Nanobody design against a bacterial BrnT family toxin

The target is a bacterial BrnT family toxin: MEFDWDEGNRHKNLRHGVHDWEIEEAFGGDSSTRPAASHSRFEEERFVIFGRARTSGKYLRIVYTVREIGGHRFIRPISAVEMRQREKRRYRRRQ

The starting design is a single-domain antibody (VHH): QVQLVESGGGLVQAGGSLRLSCAASGFTDNFLNTYWYRQAPGKEREWVAAISYSSGHPRYADSVKGRFTISRDNAKNTVYLQMNSLKPEDTAVYYCNVVSLGLFPGSQNYWGQGTQVTVSA

Residues are numbered sequentially along each chain, not by an antibody scheme. All structures and binding effects here are computed, and only experiment could confirm them.

At the start, the binder's CDR3 lays L101 against target F3 and F27, and F104 against target M1, F27, I49, Y64 and I75. Binder Y35 hydrogen-bonds to target E25 and rests against the target's R54–T55 loop, where binder Y37 and N97 bond to R54. In CDR2, H57 and R59 meet the helical target residue W21, and R59 forms a salt bridge with target E25. Each variant is made from, and compared with, the current lead, initially this design.

1. S55R, in CDR2, comes out behind in the prediction. The serine only brushes target E24, whereas the arginine reaches target W5 and R10. Repulsion from R10 probably outweighs the added contact.

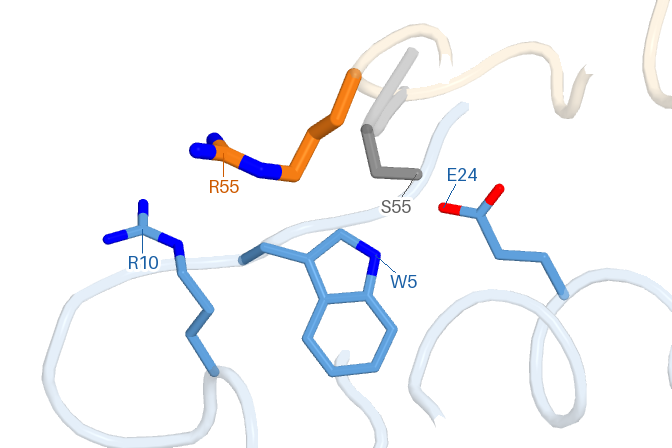
S55R near target W5, R10 and E24, with the old side chain gray, the new one orange and target residues blue. These views use one predicted model apiece and draw its polar contacts as dashes; the text goes by what most predictions agree on, which may be fewer bonds.

2. N33S, in CDR1, is predicted to be neutral and is not kept. The asparagine's faint contact with target E24 and E25 disappears, while binder L32 settles against E24. Little seems to depend on this asparagine.

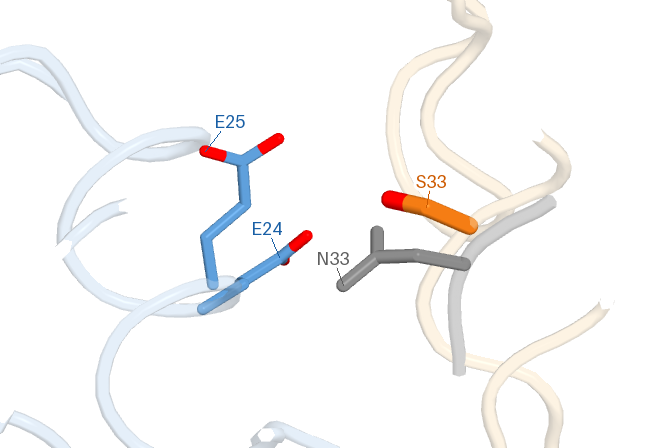
N33S beside target E24 and E25.

3. With N97R+L101G+F104M+S107D, all in CDR3, predicted affinity falls steeply. The variant cannot be placed reliably, so its contacts are unknown. It removes the leucine and phenylalanine that cover target F27, replaces the serine bonded to target G28, and puts a positive charge where N97 meets target R54. Any of these could contribute.

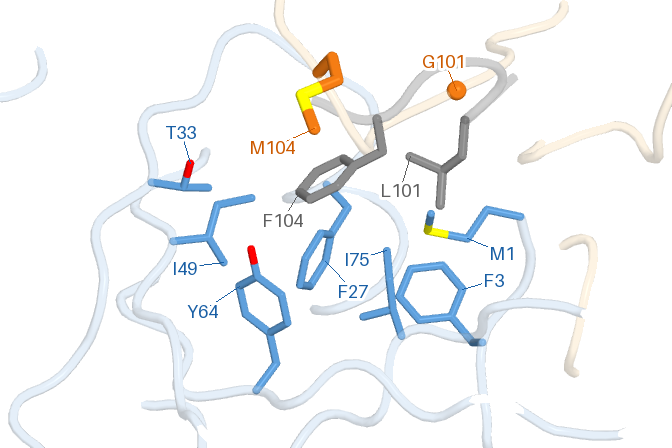
F104M and L101G, laid onto the earlier pose, near target F3, F27, I49, Y64 and I75.

4. Y35P+S52G, in CDR1 and CDR2, is far inferior by the score. Again no dependable binding position emerges. Binder S52 only skims target W21 and E24, so losing the tyrosine's hydrogen bond and broad contact is the likelier cause, although proline and glycine could also disturb the fold.

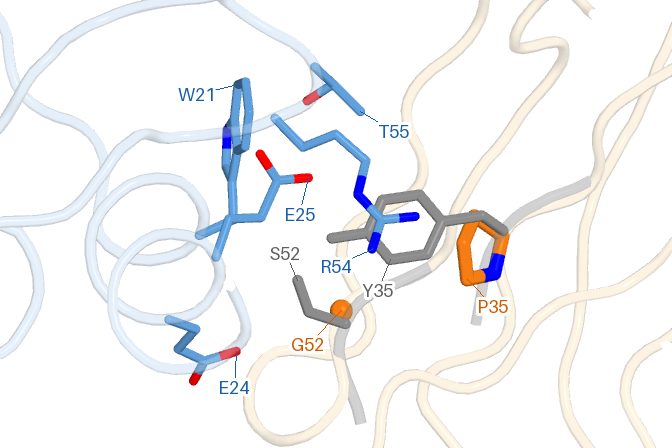
Y35P and S52G, laid onto the earlier pose, near target W21, E24, E25, R54 and T55.

5. Y53K, in CDR2, is expected to enhance affinity and becomes the current lead. The tyrosine hardly reaches target E2, but the lysine forms a salt bridge with it. A flexible, positive side chain appears well suited to this acidic residue near the target's N-terminus.

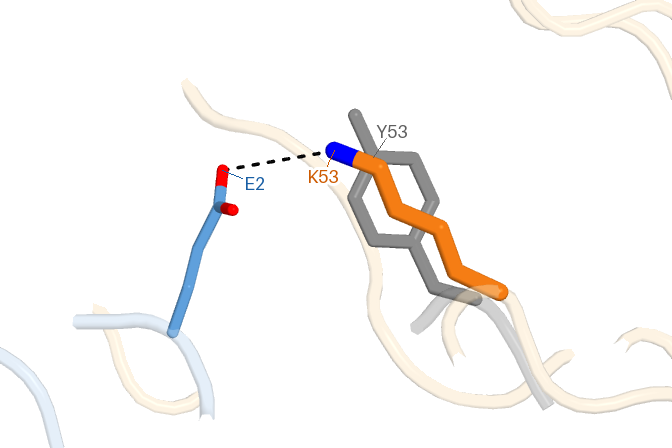
Y53K beside target E2.

6. Y35D, in CDR1, is predicted to be strongly deleterious. No trustworthy complex is obtained. Aspartate lacks the ring that lies across target E25, R54 and T55, and would bring a negative charge toward E25. This single mutation shows that replacing the tyrosine can be enough to upset the modelled interface.

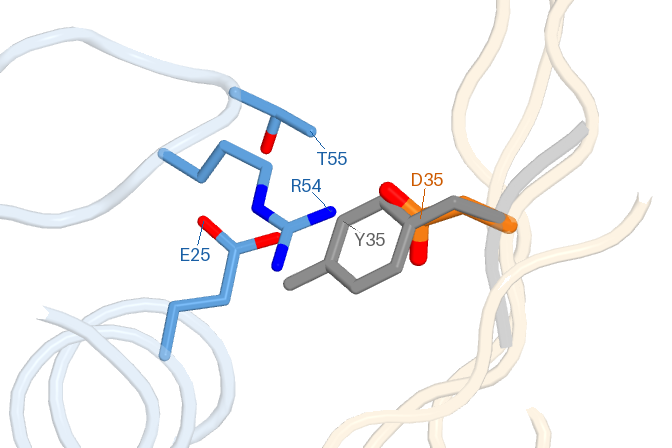
Y35D, laid onto the earlier pose, near target E25, R54 and T55.

7. S54R, in CDR2, lowers predicted affinity. The serine hydrogen-bonds to target E24, while the arginine merely grazes target F3, W5 and E24. Despite its complementary charge it forms no salt bridge, which suggests that a small polar residue fits better here.

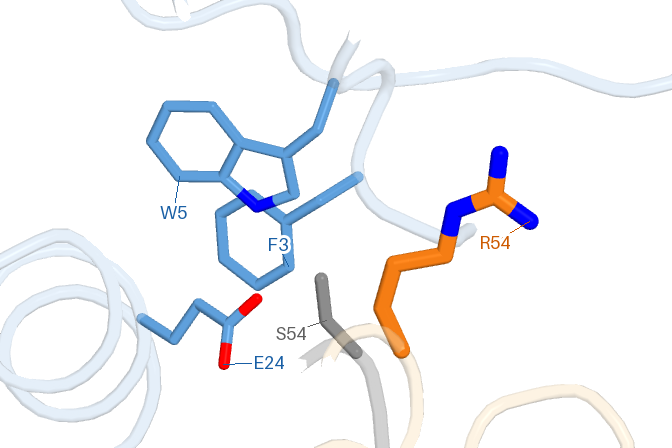
S54R among target F3, W5 and E24.

8. K53Y+H57S, both in CDR2, comes out behind in the prediction. Restoring the tyrosine removes the salt bridge to target E2, and the serine keeps little of the histidine's contact with target W21. Binder N109 also loses a hydrogen bond to target R54. Given variant 5, the reversal at 53 could account for the decline.

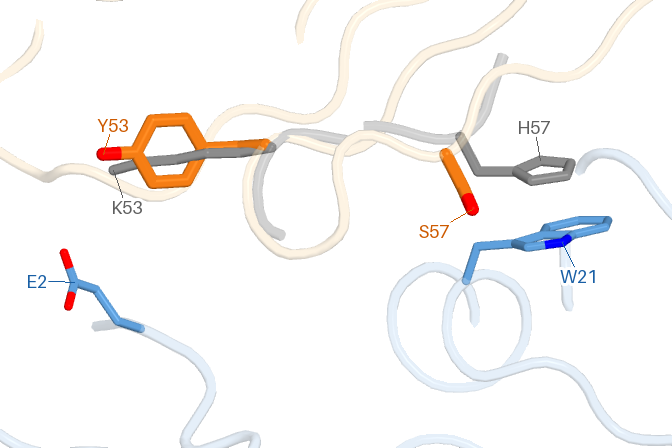
H57S and K53Y with target W21 and E2.

9. F104Y, in CDR3, is expected to reduce affinity. The phenylalanine sits among target M1, F27, I49, Y64 and I75, but the tyrosine leaves this pocket and retains only a glancing contact with target R73. The largely nonpolar pocket probably accommodates the added hydroxyl poorly.

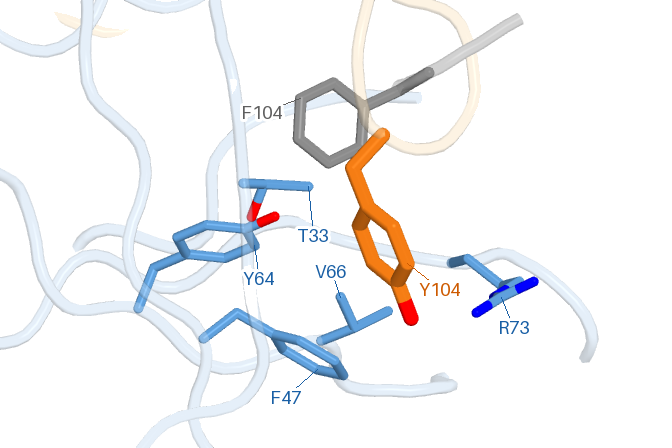
F104Y, with the old binder laid onto the new pose, near target F47, Y64 and R73.

10. L101D+S107A, both in CDR3, is inferior by the score. The aspartate gives up the leucine's contacts with target F3 and F27, instead bonding to the M1 backbone and touching I75. The alanine loses the serine's bond to the target G28 backbone. The loop rearranges, with binder L103 taking over from F104 against target F27 and Y64, apparently without making up the loss.

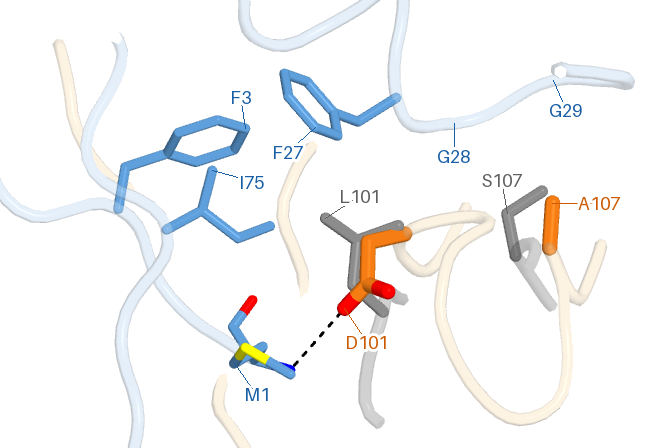
L101D and S107A near target M1, F3, F27, G28, G29 and I75.

11. For D29F+F104D, in CDR1 and CDR3, predicted affinity falls. Neither new residue holds a contact, and binder S107 loses its bond to target G28, though L103 gains contact with target I75. Since D29 is only marginally near target M1, the likelier cost is replacing the pocket's phenylalanine with a charged group.

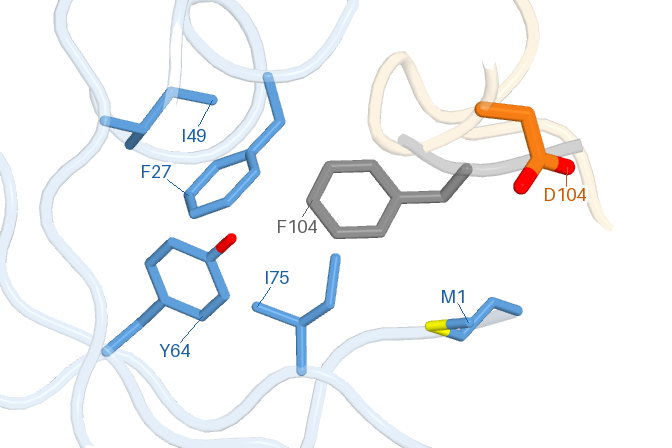
F104D near target M1, F27, I49, Y64 and I75.

12. N30S+S55T+G102S+L103E, spread over all three CDRs, comes out ahead in the prediction and is carried forward as the current lead. The mutated residues offer little explanation: S30 gives up a hydrogen bond to target E2, binder T55 and S102 touch the target only lightly, and E103, like the leucine, has no stable partner. The benefit may be indirect, as binder L32 gains contact with target E24 and L101 forms a backbone hydrogen bond with target M1.

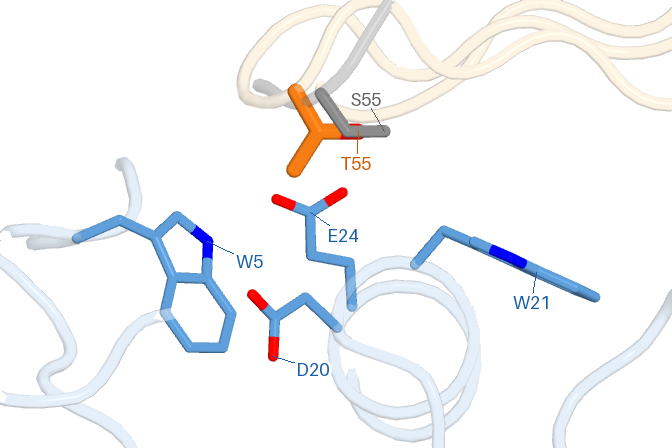
S55T near target W5, D20, W21 and E24.

13. L32I+N109D, in CDR1 and CDR3, is predicted to be beneficial and takes over as the current lead. The isoleucine keeps contact with target F3 but releases E24, while the aspartate turns a hydrogen bond to target R54 into a salt bridge. Binder S107 also shifts its bond from the target G28 backbone to G29. The charge pair is a plausible source of the gain, but neither mutation is tested alone.

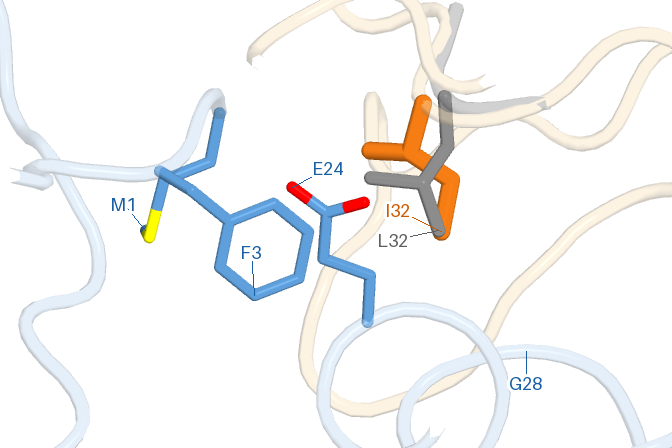
L32I near target M1, F3, E24 and G28.

14. H57S, in CDR2, leaves predicted affinity about level and is not adopted. The histidine rests against and hydrogen-bonds to target W21, which the serine scarcely reaches. That contact seems dispensable, supporting the reversal at 53 as the main problem in variant 8.

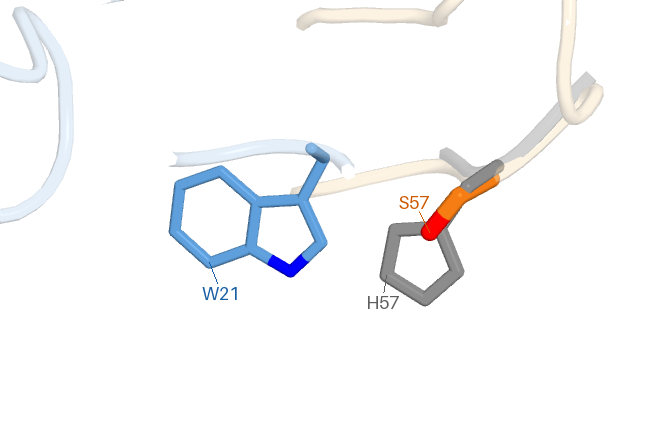
H57S beside target W21.

15. S30D+Y35W+S102T+F104M, in CDR1 and CDR3, comes out far behind in the prediction. The tryptophan still lies against target E25 and R54 but lacks the tyrosine's hydrogen bond, and the methionine fails to hold the F104 pocket. The aspartate loses a bond to the target M1 backbone, while T102 changes little. A new salt bridge from binder E103 to target R73 does not compensate.

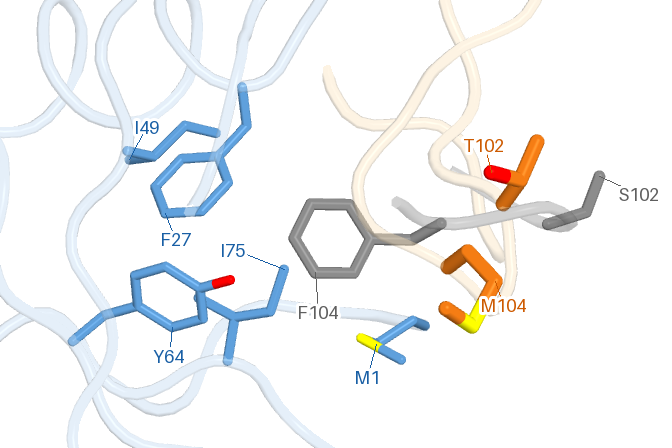
F104M and S102T near target M1, F27, I49, Y64 and I75.

16. I32Y+S54V+L101M+S107A, touching all three CDRs, is expected to reduce affinity sharply. The tyrosine trades target F3 for M1 and E2, the valine meets target W5, and the methionine preserves the leucine's contacts. The alanine drops the bond to target G29, binder P105 leaves target T33, and binder D29 approaches the like-charged target E2. These shifts may contribute, but none clearly explains so large a fall.

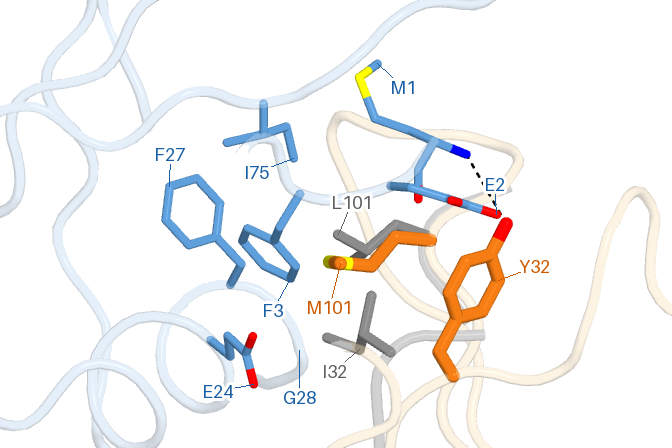
L101M and I32Y near target M1, E2, F3, E24 and F27.

17. S54R+P105L, in CDR2 and CDR3, is predicted to be deleterious. This time the arginine goes beyond the serine's light contacts, bonding to the target F3 backbone and lying against W5. However, the leucine loses the proline's contact with target T33, and binder F104 slips away from target M1 and F27. The proline may help position F104, although S54R is already unfavorable alone in variant 7.

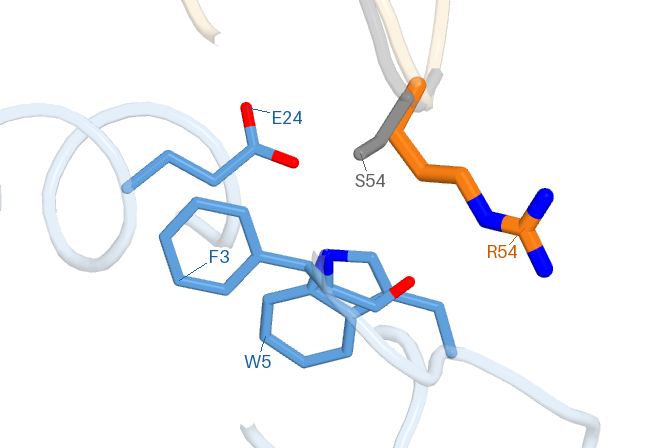
S54R among target F3, W5 and E24.

18. With N33H+Y35H+K53R+T55A, in CDR1 and CDR2, predicted affinity falls substantially. Binder H33 gains a bond to target E24, R53 keeps the salt bridge to target E2, and A55 nestles against target D20, W21 and E24. But H35 retains only traces of the tyrosine's contacts, and binder Y37 loses its bond to target R54. As in other variants that alter position 35, losing the tyrosine is a likely cause.

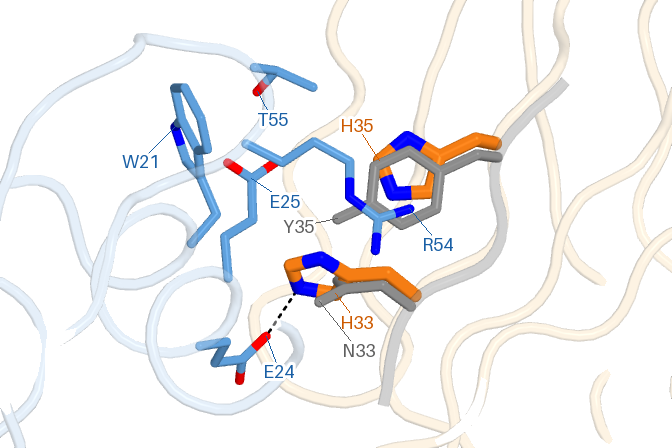
Y35H and N33H near target W21, E24, E25, R54 and T55.

The best design is variant 13, which carries N30S+L32I+Y53K+S55T+G102S+L103E+N109D. It is far superior to the start by the score, and its interface is modelled with confidence.

Its sequence is: QVQLVESGGGLVQAGGSLRLSCAASGFTDSFINTYWYRQAPGKEREWVAAISKSTGHPRYADSVKGRFTISRDNAKNTVYLQMNSLKPEDTAVYYCNVVSLSEFPGSQDYWGQGTQVTVSA

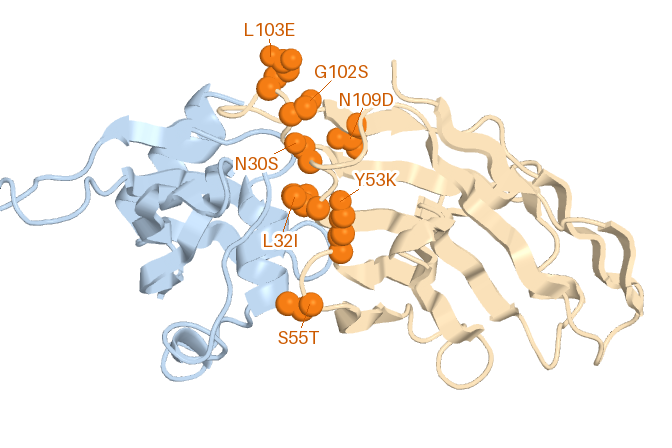
The final complex, with the target pale blue, the binder pale orange and side chains that differ from the start shown as orange spheres.

The predictions favor a binder with two aromatic anchors. One is tyrosine at 35, whose hydroxyl bonds to target E25 while its ring lies against the target's R54–T55 loop. The other is phenylalanine at 104, in the pocket formed by target M1, F27, I49, Y64 and I75. Every variant that replaces either scores lower, even with another aromatic residue. Binder L101 adds nonpolar contact with target F3 and F27, and P105 and S107 appear to steady that loop against the target, though these three are changed only in combinations.

Around the anchors, the predictions favor complementary charges: lysine at binder 53 for target E2 and, less certainly, aspartate at 109 for target R54. The binder's R59 salt bridge to target E25 and its Y37 and N97 bonds to target R54 persist in the final design, but are not tested individually. Binder positions 33 and 57 tolerate serine. The changes to avoid are arginine at binder 54 or 55, polar or charged groups in the F104 pocket, and new peripheral contacts gained at the expense of an anchor.